The target is a bacterial protein with a dinitrogenase iron-molybdenum cofactor biosynthesis domain. The site consists mostly of loops, which present a mix of charged, aromatic and small residues to the binder, an antibody Fv.

Target sequence: MKIAIPLFKERVSPHFGSSSRLLLVETNGRKISQEAKWEVGAGSPVEMARRLVDLGVEKLICGGIQSYCKEWLIKKGLIVVDNQKGAAEEIIRNLLQSER

Starting design: VH: EVKLQESGAELVKPGASVKLSCKASGYTFTDSYMDWVKQRPGQGLEWIGNIYLRTGTTNYNEKFKNKATLTVDTSSSTAYMQLSSLTSDDSAVYYCARDYFDDDDDDISALEFWGQGTSVTVSS VL: DIVMTQSQKFMSTSVGDRVSITCKASQNVNDHLSWYQQKPGKSPKPLIYWASKRHTGVPDRFTGSRSGTDFTLTISNVQSEDLADYFCEQEFGDKGTFGAGTKLELK

Predicted structure:
Amino acid sequence: MKIAIPLFKERVSPHFGSSSRLLLVETNGRKISQEAKWEVGAGSPVEMARRLVDLGVEKLICGGIQSYCKEWLIKKGLIVVDNQKGAAEEIIRNLLQSER
Amino acid sequence: EVKLQESGAELVKPGASVKLSCKASGYTFTDSYMDWVKQRPGQGLEWIGNIYLRTGTTNYNEKFKNKATLTVDTSSSTAYMQLSSLTSDDSAVYYCARDYFDDDDDDISALEFWGQGTSVTVSS
Amino acid sequence: DIVMTQSQKFMSTSVGDRVSITCKASQNVNDHLSWYQQKPGKSPKPLIYWASKRHTGVPDRFTGSRSGTDFTLTISNVQSEDLADYFCEQEFGDKGTFGAGTKLELK
Repeated sequence: MKIAIPLFKERVSPHFGSSSRLLLVETNGRKISQEAKWEVGAGSPVEMARRLVDLGVEKLICGGIQSYCKEWLIKKGLIVVDNQKGAAEEIIRNLLQSER
Repeated sequence: EVKLQESGAELVKPGASVKLSCKASGYTFTDSYMDWVKQRPGQGLEWIGNIYLRTGTTNYNEKFKNKATLTVDTSSSTAYMQLSSLTSDDSAVYYCARDYFDDDDDDISALEFWGQGTSVTVSS
Repeated sequence: DIVMTQSQKFMSTSVGDRVSITCKASQNVNDHLSWYQQKPGKSPKPLIYWASKRHTGVPDRFTGSRSGTDFTLTISNVQSEDLADYFCEQEFGDKGTFGAGTKLELK
């Protein structure tokens, strides 16, 4: 599964679309098979949403997100887990442990 | 209460190196970045770089990449900056500063806590 | 490298006035812009983060705004304690840059 987390200072970005980096994680069961940080240019929430679709992201873990962006991403087949906070590393660790 | 205590003033000769310290107390040391800022007398603020206190990952202003080296000792809650090959242009006050994340309020603060500054004077 | 330009080095004002201090980014930095106040002999302190949000304890007379790459700190009803240096700083992409600063003085 390909998961994206918009980052701010190693934490989940509080505002979707404002971040300069994405944490991209591919998982195979409870294991991380690949992990990369991808730099993104400044832009709008709409531009970030289109990028996630173009990258083939299947699950978005983010902070606050506008309803129109969330709905559009869901229509494109993404799972959106919003209103998340804290260190991205901890969120991924907890997600892999609690996927039961 | 969050406190950042910087090391004492330094008087050094050109070409030498100096290692400045910033000791933190009153919070969990590893949950933030520590930033370092230069201010020459009567001048503005220059961002030198930062270090993520959990991992030691650094970001540098290109101007300072060959001048400053940022390190951290998590066991003593102390961040360090080493300045190398000192010249008169390096004579300044150096601040450490820490950002603050308030997860409970969904706010992200800027550099909220600043040390008192360390004066470095480079003279022949 | 992102350059932050504060074109006004000095601004003169009177108590009760409204002043606007400007800061221009050399490229889009989204809302990753903060404003700091520094008084003589003191460490800087934050006023505004995220372009427009006031830090805790900052009076309502301080407001921040953004139009593209142009950022403005507005001080309404200037008080004598507002005489200081004001710096903008960006942190888009995890590297910071300060503007050169604007000194606010009484006439």

Every structure and effect described here was computed, not measured. Numbering is sequential along each chain. The prefixes H: and L: mark the binder's heavy and light chains, and target residues have no prefix.

## Variant 1

H:R54Y/L:H32G ranked far lower than the starting design. In CDR-H2, H:Arg54 had only grazed Ala87, whereas L:His32 in CDR-L1 had rested against Phe8 and hydrogen-bonded to the Ser18 backbone. The variant could not be placed reliably on the target. Losing the histidine ring is a plausible cause, though neither swap was tested alone.

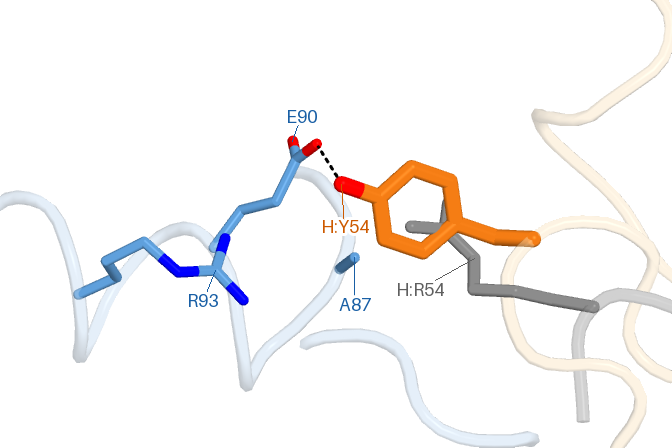
H:R54Y near Ala87, Glu90 and Arg93, with the old side chain gray, the new one orange and target residues blue. In every panel, a dashed line is a polar contact in that particular model; only those that persist from model to model count as bonds in the text.

## Variant 2

With H:Y33W/L:G93Y the modelled interface improved, and this became the working design. In CDR-H1, H:Tyr33 had hydrogen-bonded to Glu10. Tryptophan still lay against Lys9 and Glu10 but bonded to the Lys9 backbone instead. In CDR-L3, L:Tyr93 traded glycine's backbone hydrogen bond to Ser20 for packing against it. Either larger side chain may have helped.

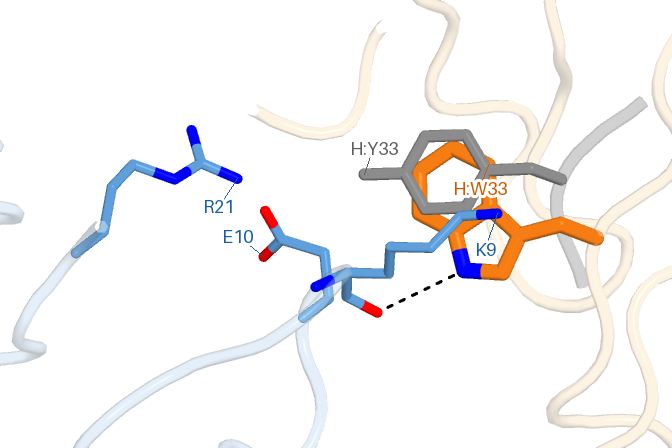
H:Y33W beside Lys9, Glu10 and Arg21.

## Variant 3

H:E112A was predicted to be beneficial and was kept. Neither residue at this CDR-H3 position made lasting contact with the target, so the effect was probably indirect. Elsewhere, Arg11 gained a salt bridge to H:Asp99 and a hydrogen bond to the H:Asp31 backbone, while H:Ile108 replaced H:Ser109 against Phe8. Removing a charge may have let this very acidic loop settle differently.

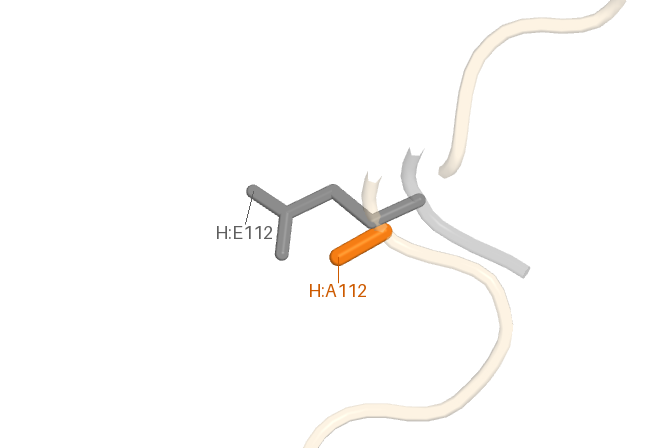
H:E112A, with no target residue close enough to draw.

## Variant 4

The reversion H:W33Y was computed to be unfavorable. Tyrosine recovered its hydrogen bond to Glu10 but gave up the one to the Lys9 backbone, and the salt bridge between H:Asp99 and Arg11 disappeared. This single swap showed that the tryptophan mattered in its own right.

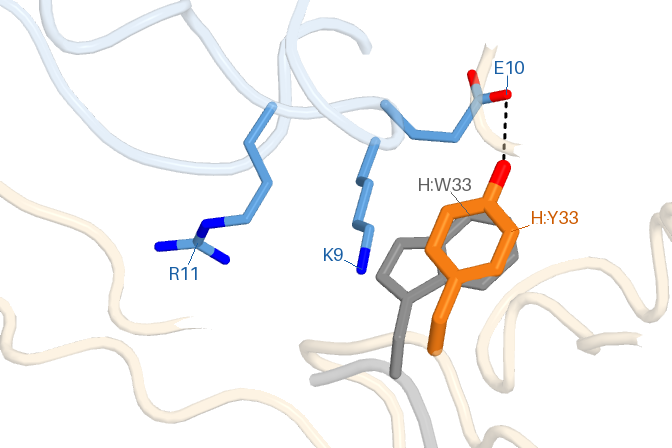
H:W33Y with Lys9, Glu10 and Arg11.

## Variant 5

H:W33F also ranked lower. Phenylalanine touched Lys9 and Glu10, but its ring has no hydrogen-bond donor, and the links from H:Asp31 and H:Asp99 to Arg11 were lost. Tryptophan's advantage over both smaller rings may lie in its indole NH reaching the Lys9 backbone.

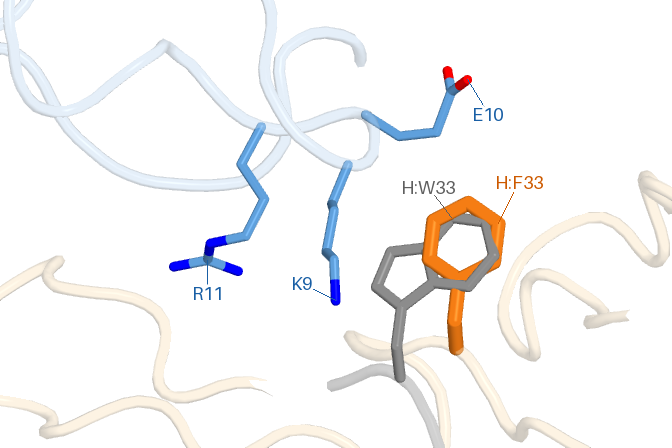
H:W33F with Lys9, Glu10 and Arg11.

## Variant 6

The modelled interface deteriorated with H:I108V/L:N30H. The shorter valine lost isoleucine's contacts with Phe8 and Arg11. In CDR-L1, L:Asn30 had hydrogen-bonded to the backbones of Ser18 and Gly43, and histidine kept only the Gly43 bond. Either loss could have contributed.

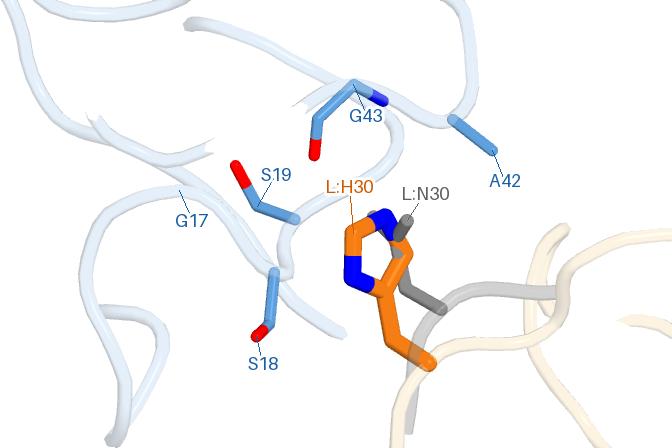
L:N30H among Gly17, Ser18, Ala42 and Gly43.

## Variant 7

H:R54H/L:Y93L was predicted to be deleterious. In the working design, H:Arg54 formed salt bridges with Glu89 and Glu90, despite the like charge of nearby Arg93. Histidine, shorter and mostly neutral, made no persistent contact. L:Leu93 still met Ser20, but its neighbor L:Phe92 lost touch with Ser19 and Gly41.

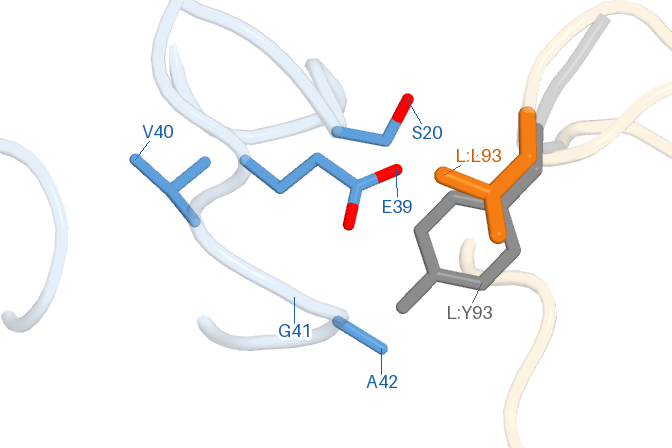
L:Y93L near Ser20, Glu39 and Gly41.

## Variant 8

H:W33Y/L:N30H ranked far lower. No dependable pose emerged, so the new contacts are unknown. Each swap had removed a hydrogen bond to the target's backbone in an earlier variant, and losing both anchors may have been too much.

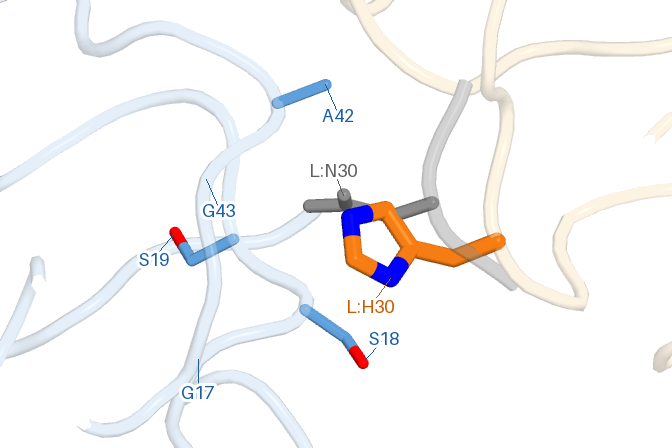
L:N30H beside Ser18, Ala42 and Gly43.

## Variant 9

L:N28T/L:F92L was computed to be strongly unfavorable. L:Thr28 preserved the CDR-L1 contact with Ala42. L:Phe92 had spread across Ser19, Ser20, Gly41 and Ala42, whereas leucine held only Ser20. Such small residues offer a surface suited to a flat ring, making the leucine the likelier cause.

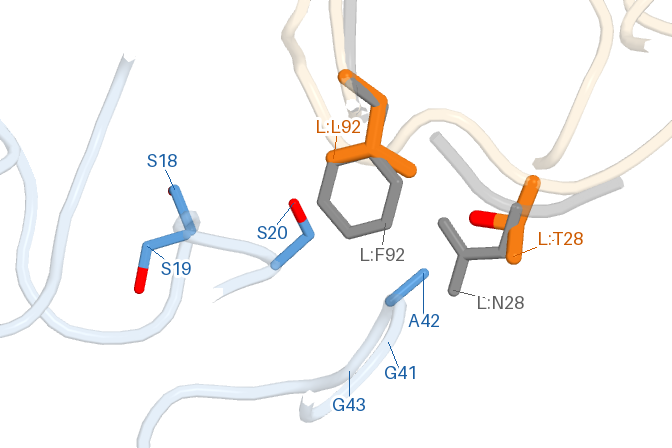
L:F92L and L:N28T near Ser19, Ser20, Gly41 and Ala42.

## Variant 10

With H:Y52L/H:D107E, the modelled interface deteriorated. Local contacts do not explain why: H:Leu52 in CDR-H2 still touched Glu10, and H:Glu107 in CDR-H3 kept the hydrogen bond to His15 while adding packing against Pro14 and His15. The cost may have arisen elsewhere, since H:Asp31 lost its bond to Arg11 and H:Arg54 its packing against Ala87 and Glu90.

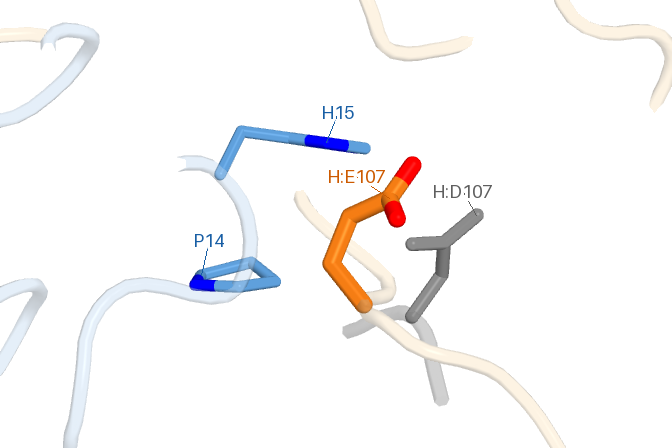
H:D107E beside Pro14 and His15.

## Variant 11

H:I108D/L:F92D was predicted to be highly deleterious, and its position on the target was uncertain. Both swaps put a short, charged side chain where a hydrophobic one had packed, against Phe8 and Arg11 for H:Ile108 and around Ser20 and Gly41 for L:Phe92. Aspartate covers less surface and is costly to bury, which could matter at either position.

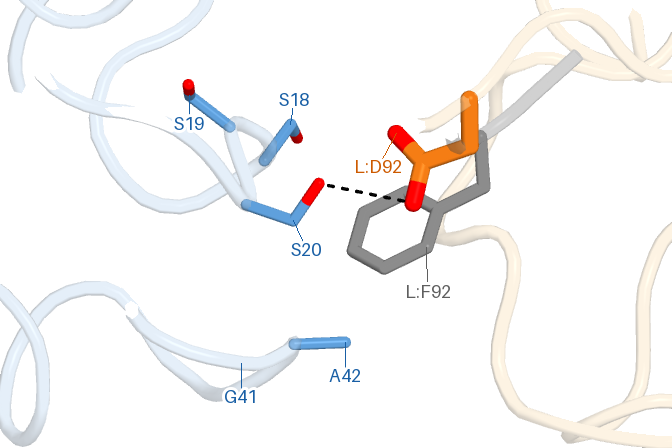
L:F92D near Ser19, Ser20, Gly41 and Ala42.

## Variant 12

L:N30Q ranked lower. Glutamine hydrogen-bonded to Ser18 and the backbones of Gly17 and Gly43, but lost asparagine's bond to the Ser18 backbone and its contact with Ala42. Farther away, H:Ile108 left Phe8. The amide was retained, so side-chain length appears to matter here.

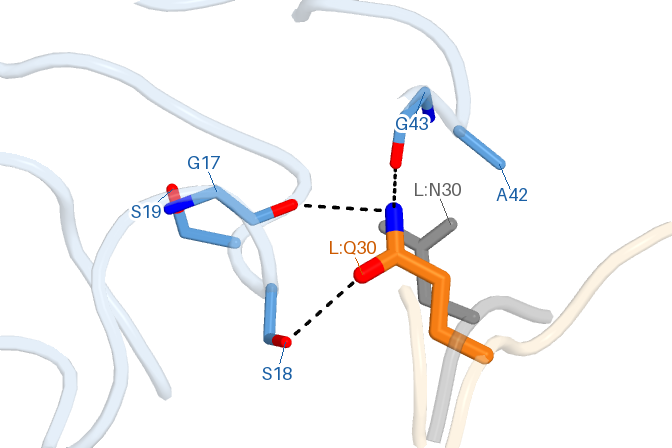
L:N30Q among Gly17, Ser18, Ala42 and Gly43.

## Variant 13

The modelled interface deteriorated sharply with H:N50T/H:D105E. H:Asn50 in CDR-H2 had only brushed Lys9, as had H:Asp105 in CDR-H3 with Lys85. The variant gave no trustworthy pose, and those faint contacts do not explain so large an effect.

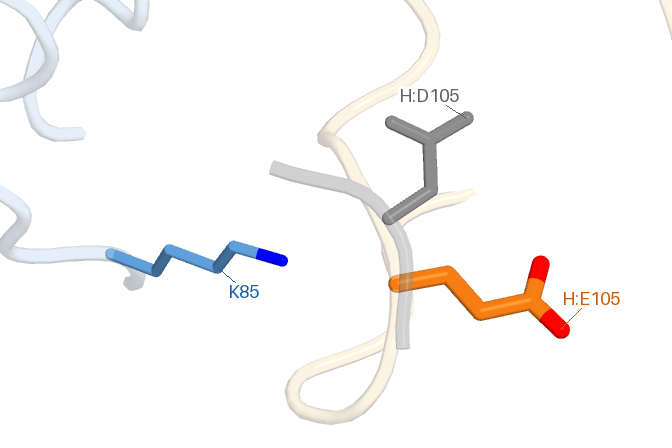
H:D105E near Lys85.

## Variant 14

H:R54Y/H:D107E was computed to be very unfavorable and could not be positioned with confidence. Tyrosine cannot reproduce arginine's salt bridges to Glu89 and Glu90. However, lengthening H:Asp107, the partner of His15, had also featured in a lower-ranked variant, so the blame may be shared.

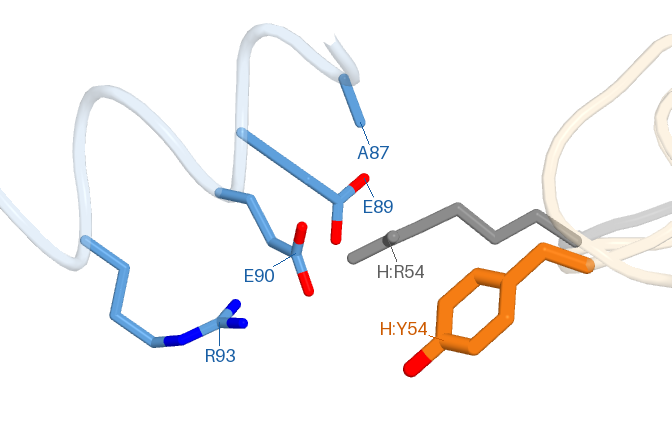
H:R54Y laid onto the earlier design's pose, near Ala87, Glu89, Glu90 and Arg93.

## Variant 15

H:I108E/L:E91D ranked higher and became the working design. H:Glu108 gave up isoleucine's packing against Phe8 and Arg11 and only skimmed Pro14 and Lys85. In CDR-L3, L:Asp91 kept the salt bridge to Lys9 and added packing against Phe8 and Lys9. The shorter acid may have allowed a closer fit, and a negative charge may suit the surroundings of Lys85, but neither swap was isolated.

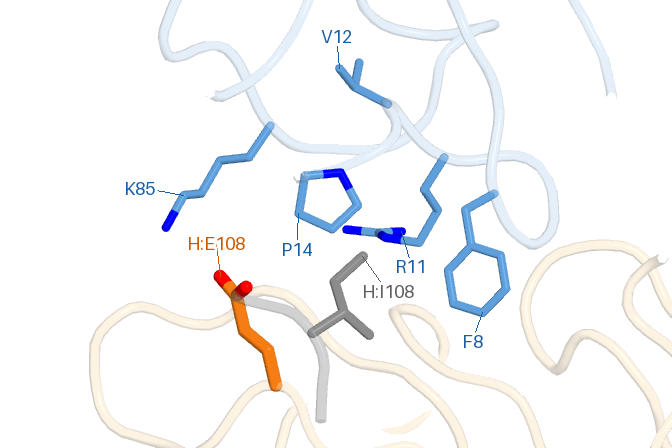
H:I108E with Phe8, Arg11, Pro14 and Lys85.

## Variant 16

H:T55S was predicted to be strongly deleterious. Neither residue at this CDR-H2 position engaged the target consistently, yet H:Asp102 lost its backbone hydrogen bond to Lys85 and L:Tyr93 lost contact with Glu39. Threonine's branched side chain may support the loop's shape, though the contacts offer no direct explanation.

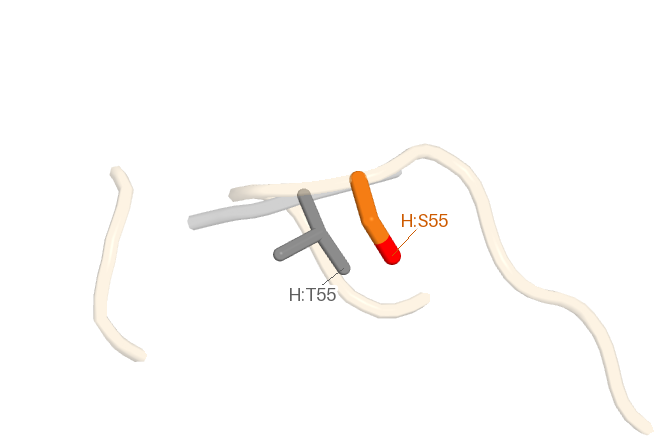
H:T55S, with no target residue close enough to draw.

## Variant 17

H:E108I/H:A110G ranked far lower. The restored isoleucine did not regain its earlier contacts, neither H:Ala110 nor its replacement held the target, and L:His32 lost its packing against Ser18. Glycine may have loosened CDR-H3, or the glutamate may have mattered more than its light contacts suggested.

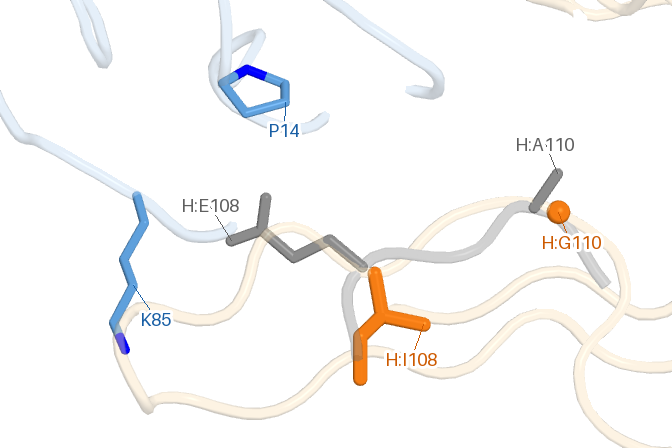
H:E108I and H:A110G with Pro14 and Lys85.

## What this target wants

The best design was variant 15, carrying H:Y33W/H:I108E/H:E112A/L:E91D/L:G93Y. It ranked far higher than the start, and its interface was predicted with moderate confidence.

Final design: VH: EVKLQESGAELVKPGASVKLSCKASGYTFTDSWMDWVKQRPGQGLEWIGNIYLRTGTTNYNEKFKNKATLTVDTSSSTAYMQLSSLTSDDSAVYYCARDYFDDDDDDESALAFWGQGTSVTVSS VL: DIVMTQSQKFMSTSVGDRVSITCKASQNVNDHLSWYQQKPGKSPKPLIYWASKRHTGVPDRFTGSRSGTDFTLTISNVQSEDLADYFCEQDFYDKGTFGAGTKLELK

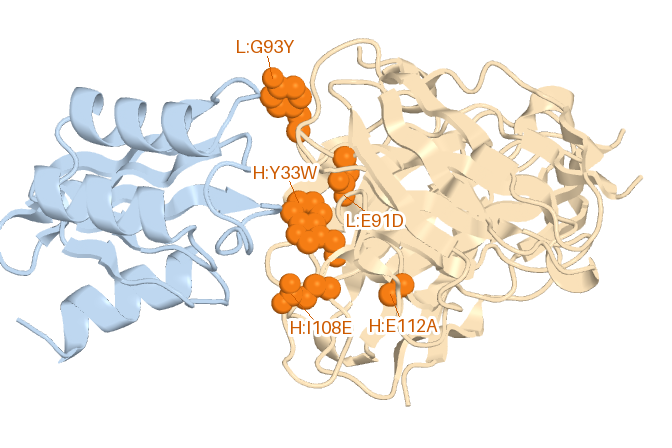
The final complex, with the target pale blue, the binder pale orange and side chains that differ from the start as orange spheres.

The predictions favor surrounding Lys9, with H:Trp33 bonding to its backbone and H:Asp99 and L:Asp91 pairing with its charge. Further salt bridges join H:Asp31 and H:Asp102 to Arg11, L:Asp94 to Arg21, and H:Arg54 to Glu90. Aromatic side chains supply much of the packing: H:Tyr100, L:His32 and L:Trp50 gather around Phe8, while L:Phe92 and L:Tyr93 cover the surface around Ser20. The exposed backbone at Ser18 and Gly43 suits the short amide of L:Asn30.

Single swaps favor alanine over glutamate at H:112, and argue against smaller rings at H:33, a longer amide at L:30 and serine at H:55. Paired swaps suggest, less firmly, avoiding the loss of the charge at H:54 or the rings at L:32 and L:92. Even conservative changes away from the contact surface call for care, since their predicted cost can be large.